# Reshaping a nanobody against a DUF7803 domain-containing protein

The target was a DUF7803 domain-containing protein from Pentapetalae, a large group of flowering plants, and the sequence used may be just one domain of it.

Target sequence: MPLDLAKERASQLESETTTLDRRLILASGIEGAEGFRQRWSLHGRLTDTKKRLEALKQGLENRKNKDNITASIKALTTRKWFFW

The site was mostly helical. It ran along the target from Gly32 to Glu54 and from Thr70 to Trp84, mixing aromatic, polar and charged side chains.

The binder was a 126-residue nanobody (VHH), numbered sequentially along its chain.

Starting design: EVQLLESGGGLVQAGDSLRLSCAASGRTFGILAVGWFRQAPGKEREFVAAIDLRDGTLYYADSVKGRFTISRDNAKNTVYLQMNSLKPEDTAIYYCAAKVLVYNPRRGRYEIDEYWGQGTQVTVSS

Co-folded model of the target and the binder:
């Protein structure tokens, strides 16, 4: 992944994390099964997004350290079994 | 590590009952909540029922209220889904999932992770 694309993807993931945090706060005000379902789902998405962001940031940090640049791309692979 | 294993699925007729089990093994004392989800062919996975193990609160999707009952047996580390008055529309693979408190040594703190079982098929013929 080119460096500029990696930086753009990291920015997108940070924005997504912020959006998901806000939605989770709003879902805490919804009672009953719908509120529980939304919090469960949003928490799963937030956790996955944060894991992907951490992997990407490690890859960017490795690029600043030229000795380790080649290992970073494999850290971007994620399992997708959080809903839907 | 937590492992979840669903069982109790099968082929039944409309109007029949089935009881699904979600047996947890491994580091089970950190399980905070267990939910049942289902996915029919060509459809998105949908929420069915859940129990919040911290306070015992039960949650049901509208489509299953009055027909399905979630319960637990703490001695067996097992959560059950009793499915009564089954309909062809209930045909799906049923999954259990758990929110689990897990220590993250890299960040030096506890976090909530999510674990899933492999699924059990429920088929309801008309």
């Amino acid at each position: 992944m080119p460096l500029d694309l990696a930086k753009e993807r990291a920015s997108q993931l940070e924005s997504e994390t912020t959006t998901l945090d806000r939605r989770l706060i709003l879902a805490s005000g919804i009672e009953g099964a719908e509120g529980f379902r939304q919090r469960w789902s949003l928490h799963g998405r937030l956790t996955d997004t944060k894991k992907r962001l951490e992997a990407l940031k490690q890859g960017l940090e490795n690029r600043k350290n030229k000795d380790n640049i080649t290992a970073s791309i494999k850290a971007l692979t994620t399992r997708k079994w959080f809903f839907w | 590590e937590v492992q979840l294993l669903e069982s109790g699925g099968g082929l039944v007729q409309a109007g029949d009952s089935l009881r699904l089990s979600c047996a947890a093994s491994g580091r089970t004392f950190g399980i905070l909540a267990v939910g049942w989800f289902r996915q029919a062919p060509g459809k998105e996975r949908e929420f069915v029922a859940a129990i919040d193990l911290r306070d015992g609160t039960l949650y049901y999707a509208d489509s299953v209220k009055g027909r399905f009952t979630i319960s637990r047996d703490n001695a067996k580390n097992t959560v059950y889904l009793q499915m009564n008055s089954l309909k062809p529309e209930d045909t799906a693979i049923y999954y259990c999932a758990a929110k689990v408190l897990v220590y993250n040594p890299r960040r030096g703190r506890y976090e909530i992770d999510e674990y899933w079982g492999q699924g059990t098929q429920v088929t309801v013929s008309s």

All structures were modeled, and every binding outcome was predicted from the modeled interface rather than measured. Each variant was built on, and compared with, the best design so far, called the reference.

## 1. D52N and L101E

Binder Asp52 in CDR2 and Leu101 in CDR3 were replaced. Neither had known contacts, since the starting design could not be placed reliably on the target. The pair was a predicted gain for binding and became the reference.

Asn52 grazed target Trp84, while Glu101 found no consistent partner. These sparse contacts did not explain the gain, and neither replacement could be credited alone.

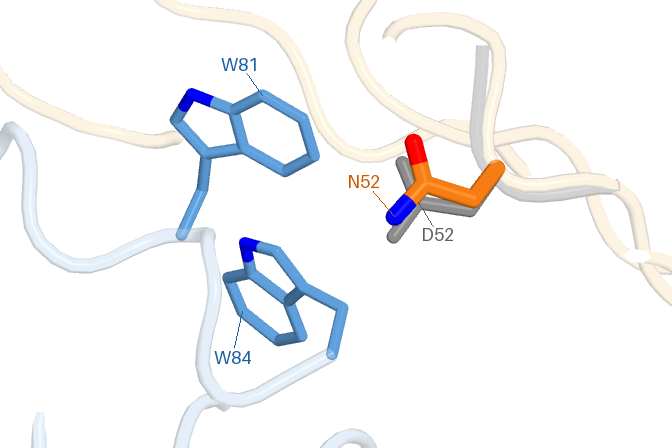
D52N near target Trp81 and Trp84, with the old binder laid onto the new pose; in close-ups the old side chain is gray, the new one orange and target residues blue. Dashes in these pictures mark polar contacts in a single prediction; only those that persist from model to model count as bonds in the text.

## 2. Y110H

Binder Tyr110 in CDR3 had a backbone hydrogen bond to target Thr78. On a quick pass, Y110H seemed binding-neutral in the model, and it was not kept.

His110 only brushed Thr78, and binder Phe47 lost its packing on target Phe36. Those contacts apparently mattered little at this stage.

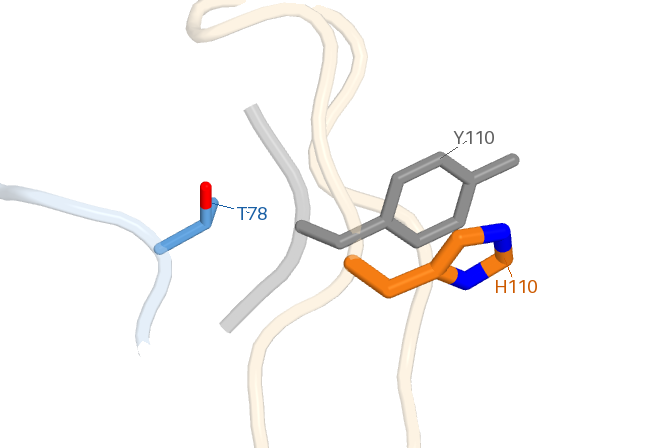
Y110H beside target Thr78.

## 3. A33P

Binder Ala33 in CDR1 lightly touched target Phe36 and Trp40. With A33P, the binder's predicted hold was tighter, and the variant became the reference.

Pro33 packed against both rings, and binder Glu114 also settled against Trp40. Proline's compact nonpolar ring probably filled the space better than a methyl group, and it may have stiffened the loop.

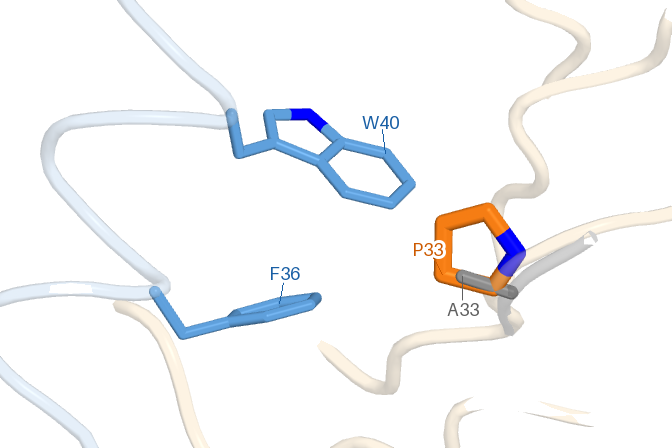
A33P with target Phe36 and Trp40.

## 4. G35D

Binder Gly35 in CDR1 just reached target Trp40. The model suggested that G35D might render the binder far less potent at binding, and it was discarded.

No reliable complex emerged. A carboxylate so close to the indole would probably be shut away from water without a compensating charge.

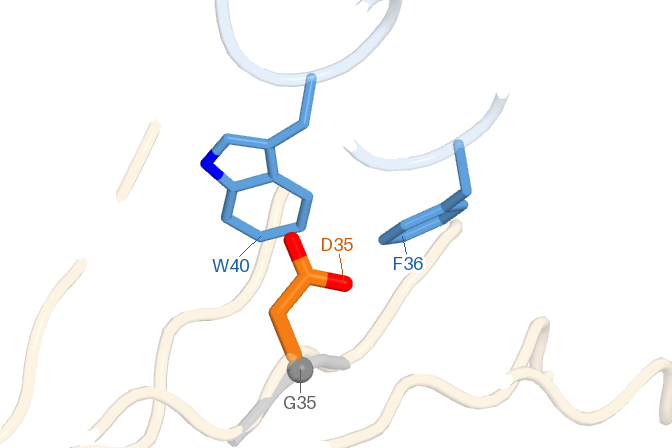
G35D near target Phe36 and Trp40, with the variant laid onto the earlier pose.

## 5. Y59T and K99D

Binder Tyr59 in CDR2 rested on target Gly32, Ala33 and Phe36. Binder Lys99 in CDR3 packed on target Trp40 and His43, hydrogen-bonding to His43 and the Trp40 backbone. Replacing both was a large predicted loss for binding, and the reference stayed.

The binding mode became uncertain. Threonine lacks tyrosine's broad face, and aspartate lacks lysine's reach and hydrogen-bond donors, so either could have been responsible.

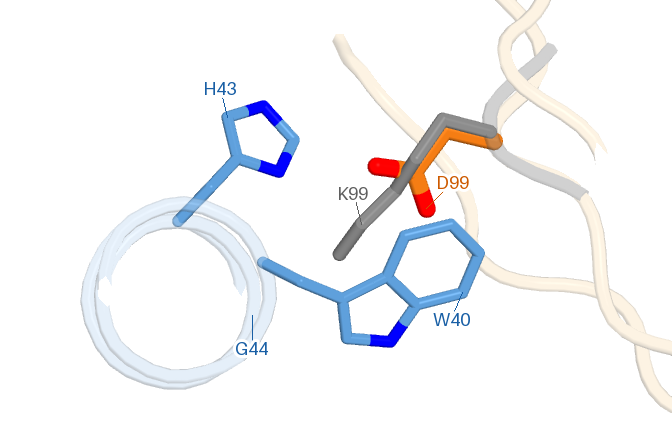
K99D near target Trp40, His43 and Gly44, with the variant laid onto the earlier pose.

## 6. P33L and Y59N

Binder Pro33 lay against target Phe36 and Trp40, and binder Tyr59 against target Gly32, Ala33 and Phe36. At first look, the two replacements seemed to hurt predicted binding badly, and they were dropped.

The model could not settle on a placement. Leucine may have crowded the aromatic rings, or asparagine may have left Phe36 poorly covered.

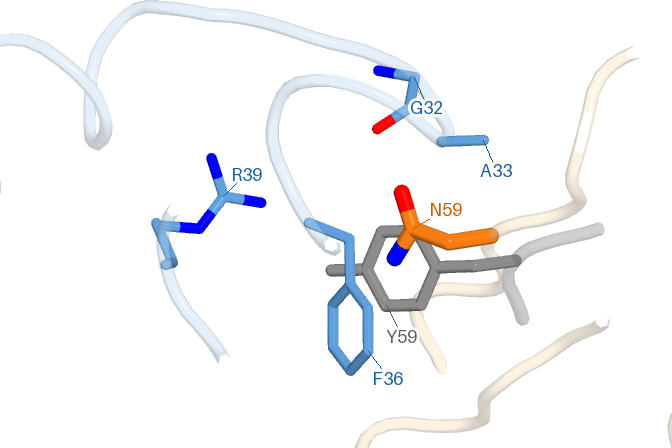
Y59N near target Gly32, Ala33, Phe36 and Arg39.

## 7. Y110H

This replacement was tried again, now with Pro33 in the binder and Tyr110 making no lasting target contact. The predicted effect was a tighter hold, and the variant became the reference.

His110 made a backbone hydrogen bond to target Thr77. Binder Arg109 gained packing on target Ile73 and binder Glu111 a salt bridge to target Lys51, though binder Lys99 stopped packing on target His43. The smaller ring may have let CDR3 settle, a benefit that apparently depended on Pro33, given variant 2.

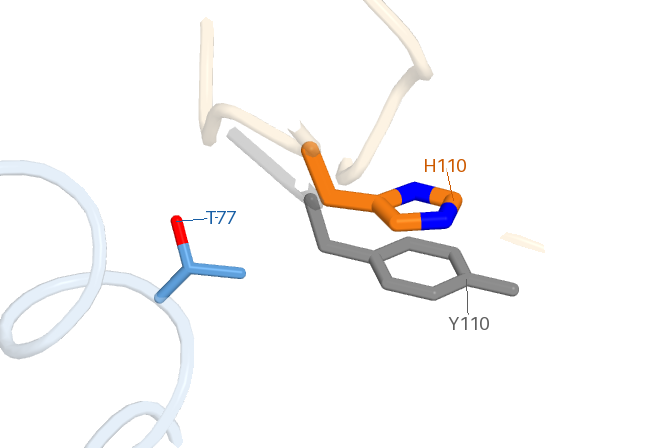
Y110H beside target Thr77, with the old binder laid onto the new pose.

## 8. R109F

Binder Arg109 in CDR3 formed a salt bridge with target Glu54 and packed on target Thr70 and Ile73. R109F was predicted to leave the binder much less potent at binding, and it was set aside.

Phe109 lay on target Thr77 instead. Binder Phe47 gained contact with target Ala33, but binder Arg54, Lys99 and Glu101 lost contacts with target Trp81, His43 and Lys80, respectively. In this background, giving up the salt bridge seemed to unsettle the wider interface.

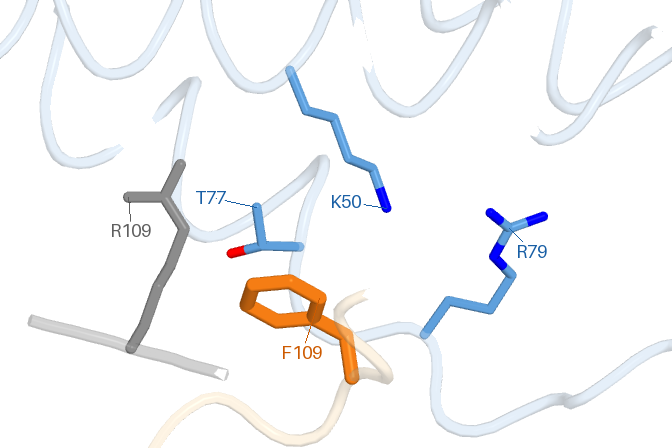
R109F near target Lys50, Thr77 and Arg79, with the old binder laid onto the new pose.

## 9. G35S, L53F and R109F

Binder Gly35 in CDR1 and Leu53 in CDR2 had no persistent target contacts, while Arg109 still engaged target Glu54, Thr70 and Ile73. Together the replacements were a predicted gain for binding, and all were carried into the new reference.

Ser35 packed on target Trp40, Phe53 stayed clear of the target, and Phe109 covered target Thr70, Ile73 and Lys74. Binder Ile112 added a backbone hydrogen bond to target Thr77. Since R109F alone had fared poorly, one or both companions probably helped the ring find this seat, with its nonpolar methyl and methylene groups.

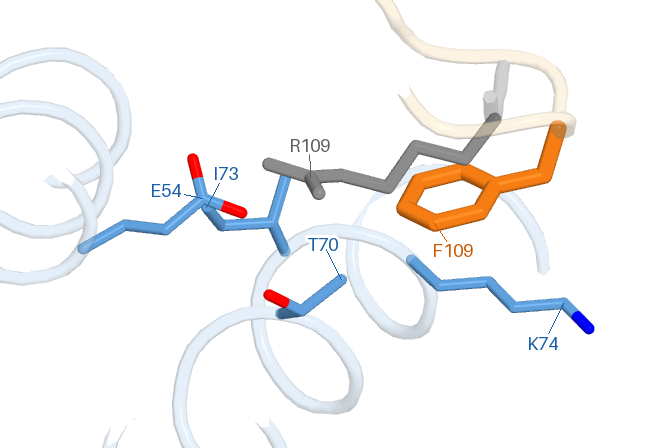
R109F with target Glu54, Thr70, Ile73 and Lys74.

## 10. Y103W

Binder Tyr103 in CDR3 had no regular contact with the target. A quick pass suggested that Y103W was neutral for predicted binding, so the reference stood.

Trp103 found no partner either, although binder Leu32 gained packing on target Trp81. The larger ring presumably had nothing within reach.

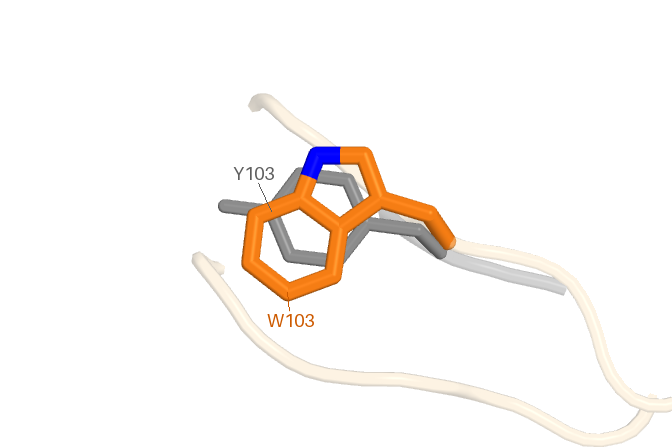
Y103W, with no target residue close enough to draw.

## 11. K99M

Binder Lys99 packed on target Trp40 and Trp84 and hydrogen-bonded to target His43 and the Trp40 backbone. With K99M, the modeled hold was far looser, and lysine was retained.

Met99 packed on all three residues but made neither hydrogen bond. Binder Glu114 gained a hydrogen bond to Trp40, while binder Leu32, Arg54 and Glu101 each lost a contact. Methionine mimics lysine's length without its amine, so that polar tip was probably what mattered.

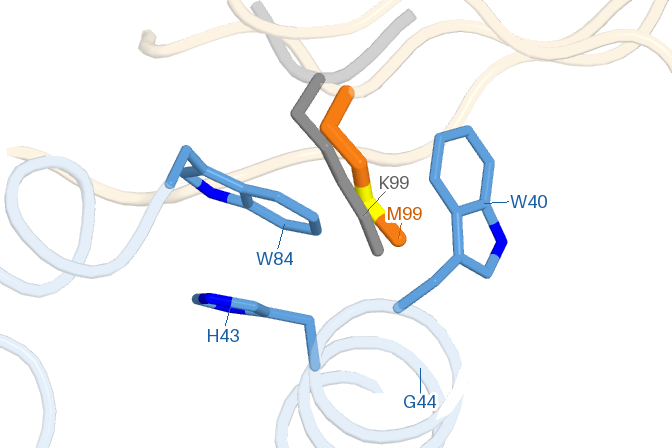
K99M among target Trp40, His43, Gly44 and Trp84.

## 12. L58T and Y103W

Neither binder Leu58 in CDR2 nor Tyr103 in CDR3 consistently touched the target. The pair was expected to leave the binder about equally potent at binding, and it was not adopted.

Thr58 and Trp103 also stayed out of contact, which likely explained the indifference.

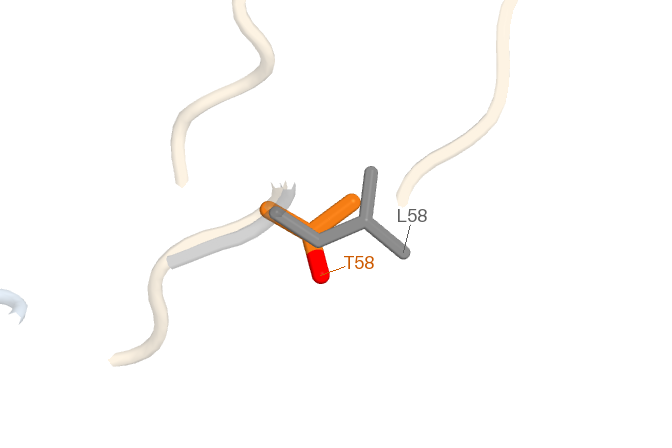
L58T, with no target residue near enough to show.

## 13. E111G

Binder Glu111 in CDR3 formed a salt bridge with target Lys51. E111G was a large loss for predicted binding and was rejected.

Gly111 made no stable contact, and the binder shifted. Its Ile112 gained a backbone hydrogen bond to target Thr47, but its Leu32, Arg54 and Lys99 lost contacts with target Lys80, Trp84 and His43, respectively. The charge pair had probably anchored the loop, and glycine's flexibility may have added to the cost.

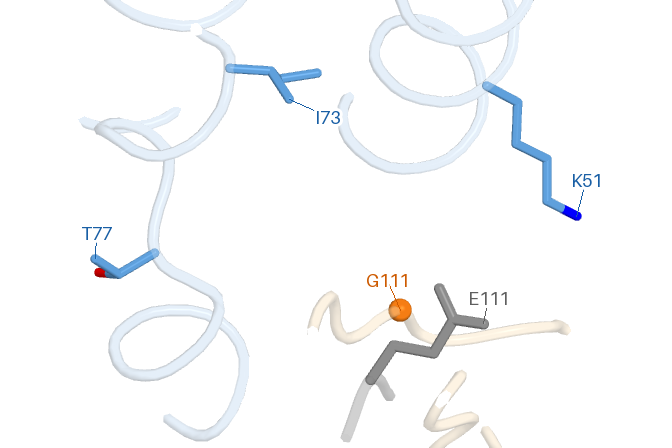
E111G near target Lys51, Ile73 and Thr77.

## 14. S35V, R54S and I112P

Binder Ser35 touched target Trp40, and binder Arg54 in CDR2 packed on target Trp81 and hydrogen-bonded to the Trp84 backbone. Binder Ile112 in CDR3 lay against target His43, Thr77 and Lys80, with a backbone hydrogen bond to Thr77. On a first pass, the set seemed to hurt modeled binding severely, and it was not kept.

No dependable placement was found. Valine added bulk, serine lacked arginine's reach, and proline removed a backbone NH, so any of them might have contributed.

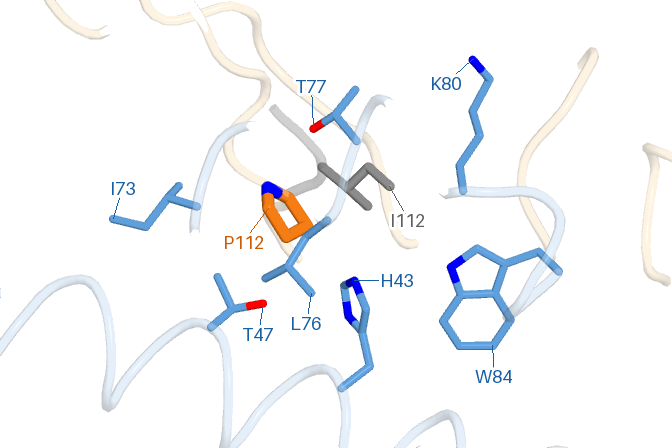
I112P near target His43, Thr47, Ile73, Thr77 and Lys80, with the variant laid onto the earlier pose.

## 15. L32R, S35L and A50F

In CDR1, binder Leu32 packed on target Lys80 and Trp84, and Ser35 on target Trp40. Binder Ala50 in CDR2 met target Phe36. The predicted hold after these replacements was much looser, and the reference was unchanged.

The complex was no longer well defined. Arginine brought a like charge toward Lys80, and the other replacements may have overfilled tight spaces, but the effects could not be separated.

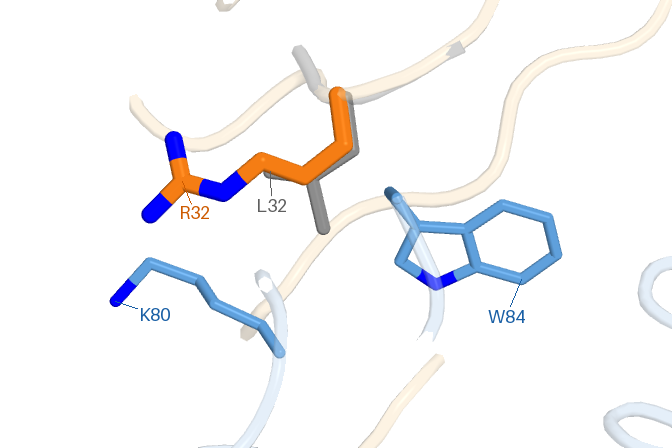
L32R near target Lys80 and Trp84, with the variant laid onto the earlier pose.

## 16. A50D, E101T and I112T

Binder Ala50 touched target Phe36, and binder Glu101 packed on target Thr77 and formed a salt bridge with target Lys80. Binder Ile112 engaged target His43, Thr77 and Lys80. The model indicated that the set might make the binder far less potent at binding, and it was dropped.

The binder could not be positioned with confidence. Possible causes were a charge against Phe36, the missing partner for Lys80, or less nonpolar surface at binder position 112.

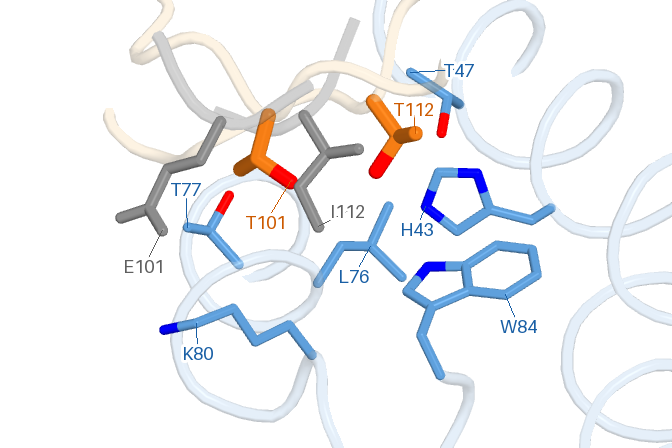
I112T and E101T near target His43, Thr77, Lys80 and Trp84, with the variant laid onto the earlier pose.

## 17. L58T

Binder Leu58, which had no sustained target contact, was now replaced alone. L58T was predicted to be binding-neutral and was not carried forward.

Thr58 likewise stayed off the target, consistent with a position outside the interface.

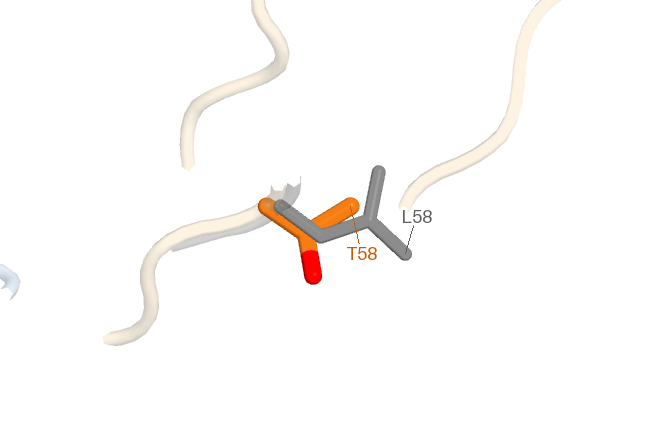
L58T, with no target residue in drawing range.

## 18. S35D, A50F and R107M

Binder Ser35 and Ala50 touched target Trp40 and Phe36, respectively. Binder Arg107 in CDR3 formed a salt bridge with target Glu54 and packed on target Lys51 despite their like charges. A quick look suggested that the set sharply hurt predicted binding, and it was discarded.

No trustworthy complex resulted. Methionine removed the like-charge pairing but also the salt bridge. Aspartate at binder position 35 had already fared badly alone, making it a plausible cause, though not an isolated one.

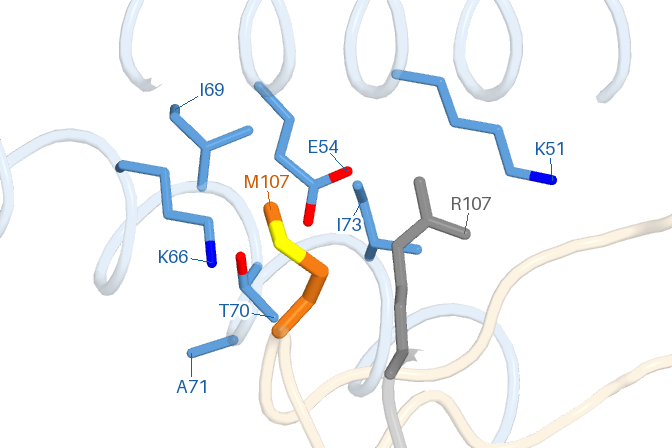
R107M near target Lys51, Glu54, Thr70 and Ile73, with the variant laid onto the earlier pose.

## The resulting design

Variant 9 was the best overall, carrying A33P, G35S, D52N, L53F, L101E, R109F and Y110H. Its predicted binding was far better than that of the start, and its interface was modeled with confidence.

Final design: EVQLLESGGGLVQAGDSLRLSCAASGRTFGILPVSWFRQAPGKEREFVAAINFRDGTLYYADSVKGRFTISRDNAKNTVYLQMNSLKPEDTAIYYCAAKVEVYNPRRGFHEIDEYWGQGTQVTVSS

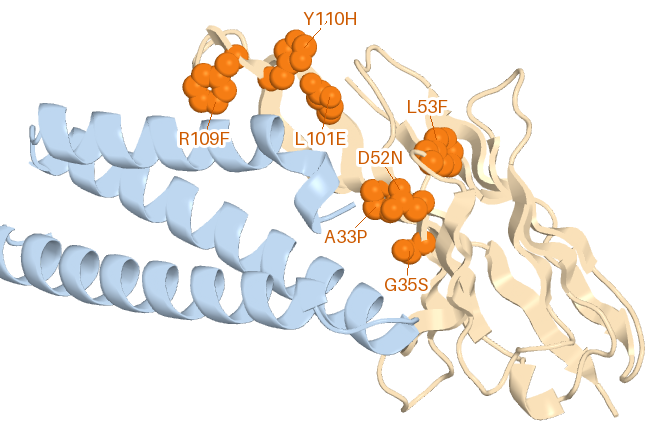
The whole final complex, with the target pale blue, the binder pale orange and side chains that differ from the start as orange spheres.

## What the target wants from a binder

The predictions favored close packing around target Phe36 and Trp40. The binder supplied a compact proline at 33, small residues at 35 and 50, and aromatic rings at 37, 47 and 59. They also favored lysine at binder position 99, whose amine could hydrogen-bond to target His43 and the Trp40 backbone. Binder Leu32, Asn52 and Arg54 met target Trp84.

In CDR3, the favored design matched charges: binder Glu111 and Asp113 with target Lys51, binder Glu101 with target Lys80, and binder Arg107 with target Glu54. Binder His110 and Ile112 made backbone hydrogen bonds to target Thr77, with Ile112 adding nonpolar packing. Phenylalanine at binder position 109 was favored only in the company of G35S and L53F.

The clearest things to avoid were aspartate at binder position 35 and the loss of Lys99's amine or Glu111's side chain. Extra bulk at 33, 35 or 50 and smaller residues at 59 or 112 were disfavored too, but were tested only in combinations. The replacements tried at binder positions 58 and 103 made little predicted difference.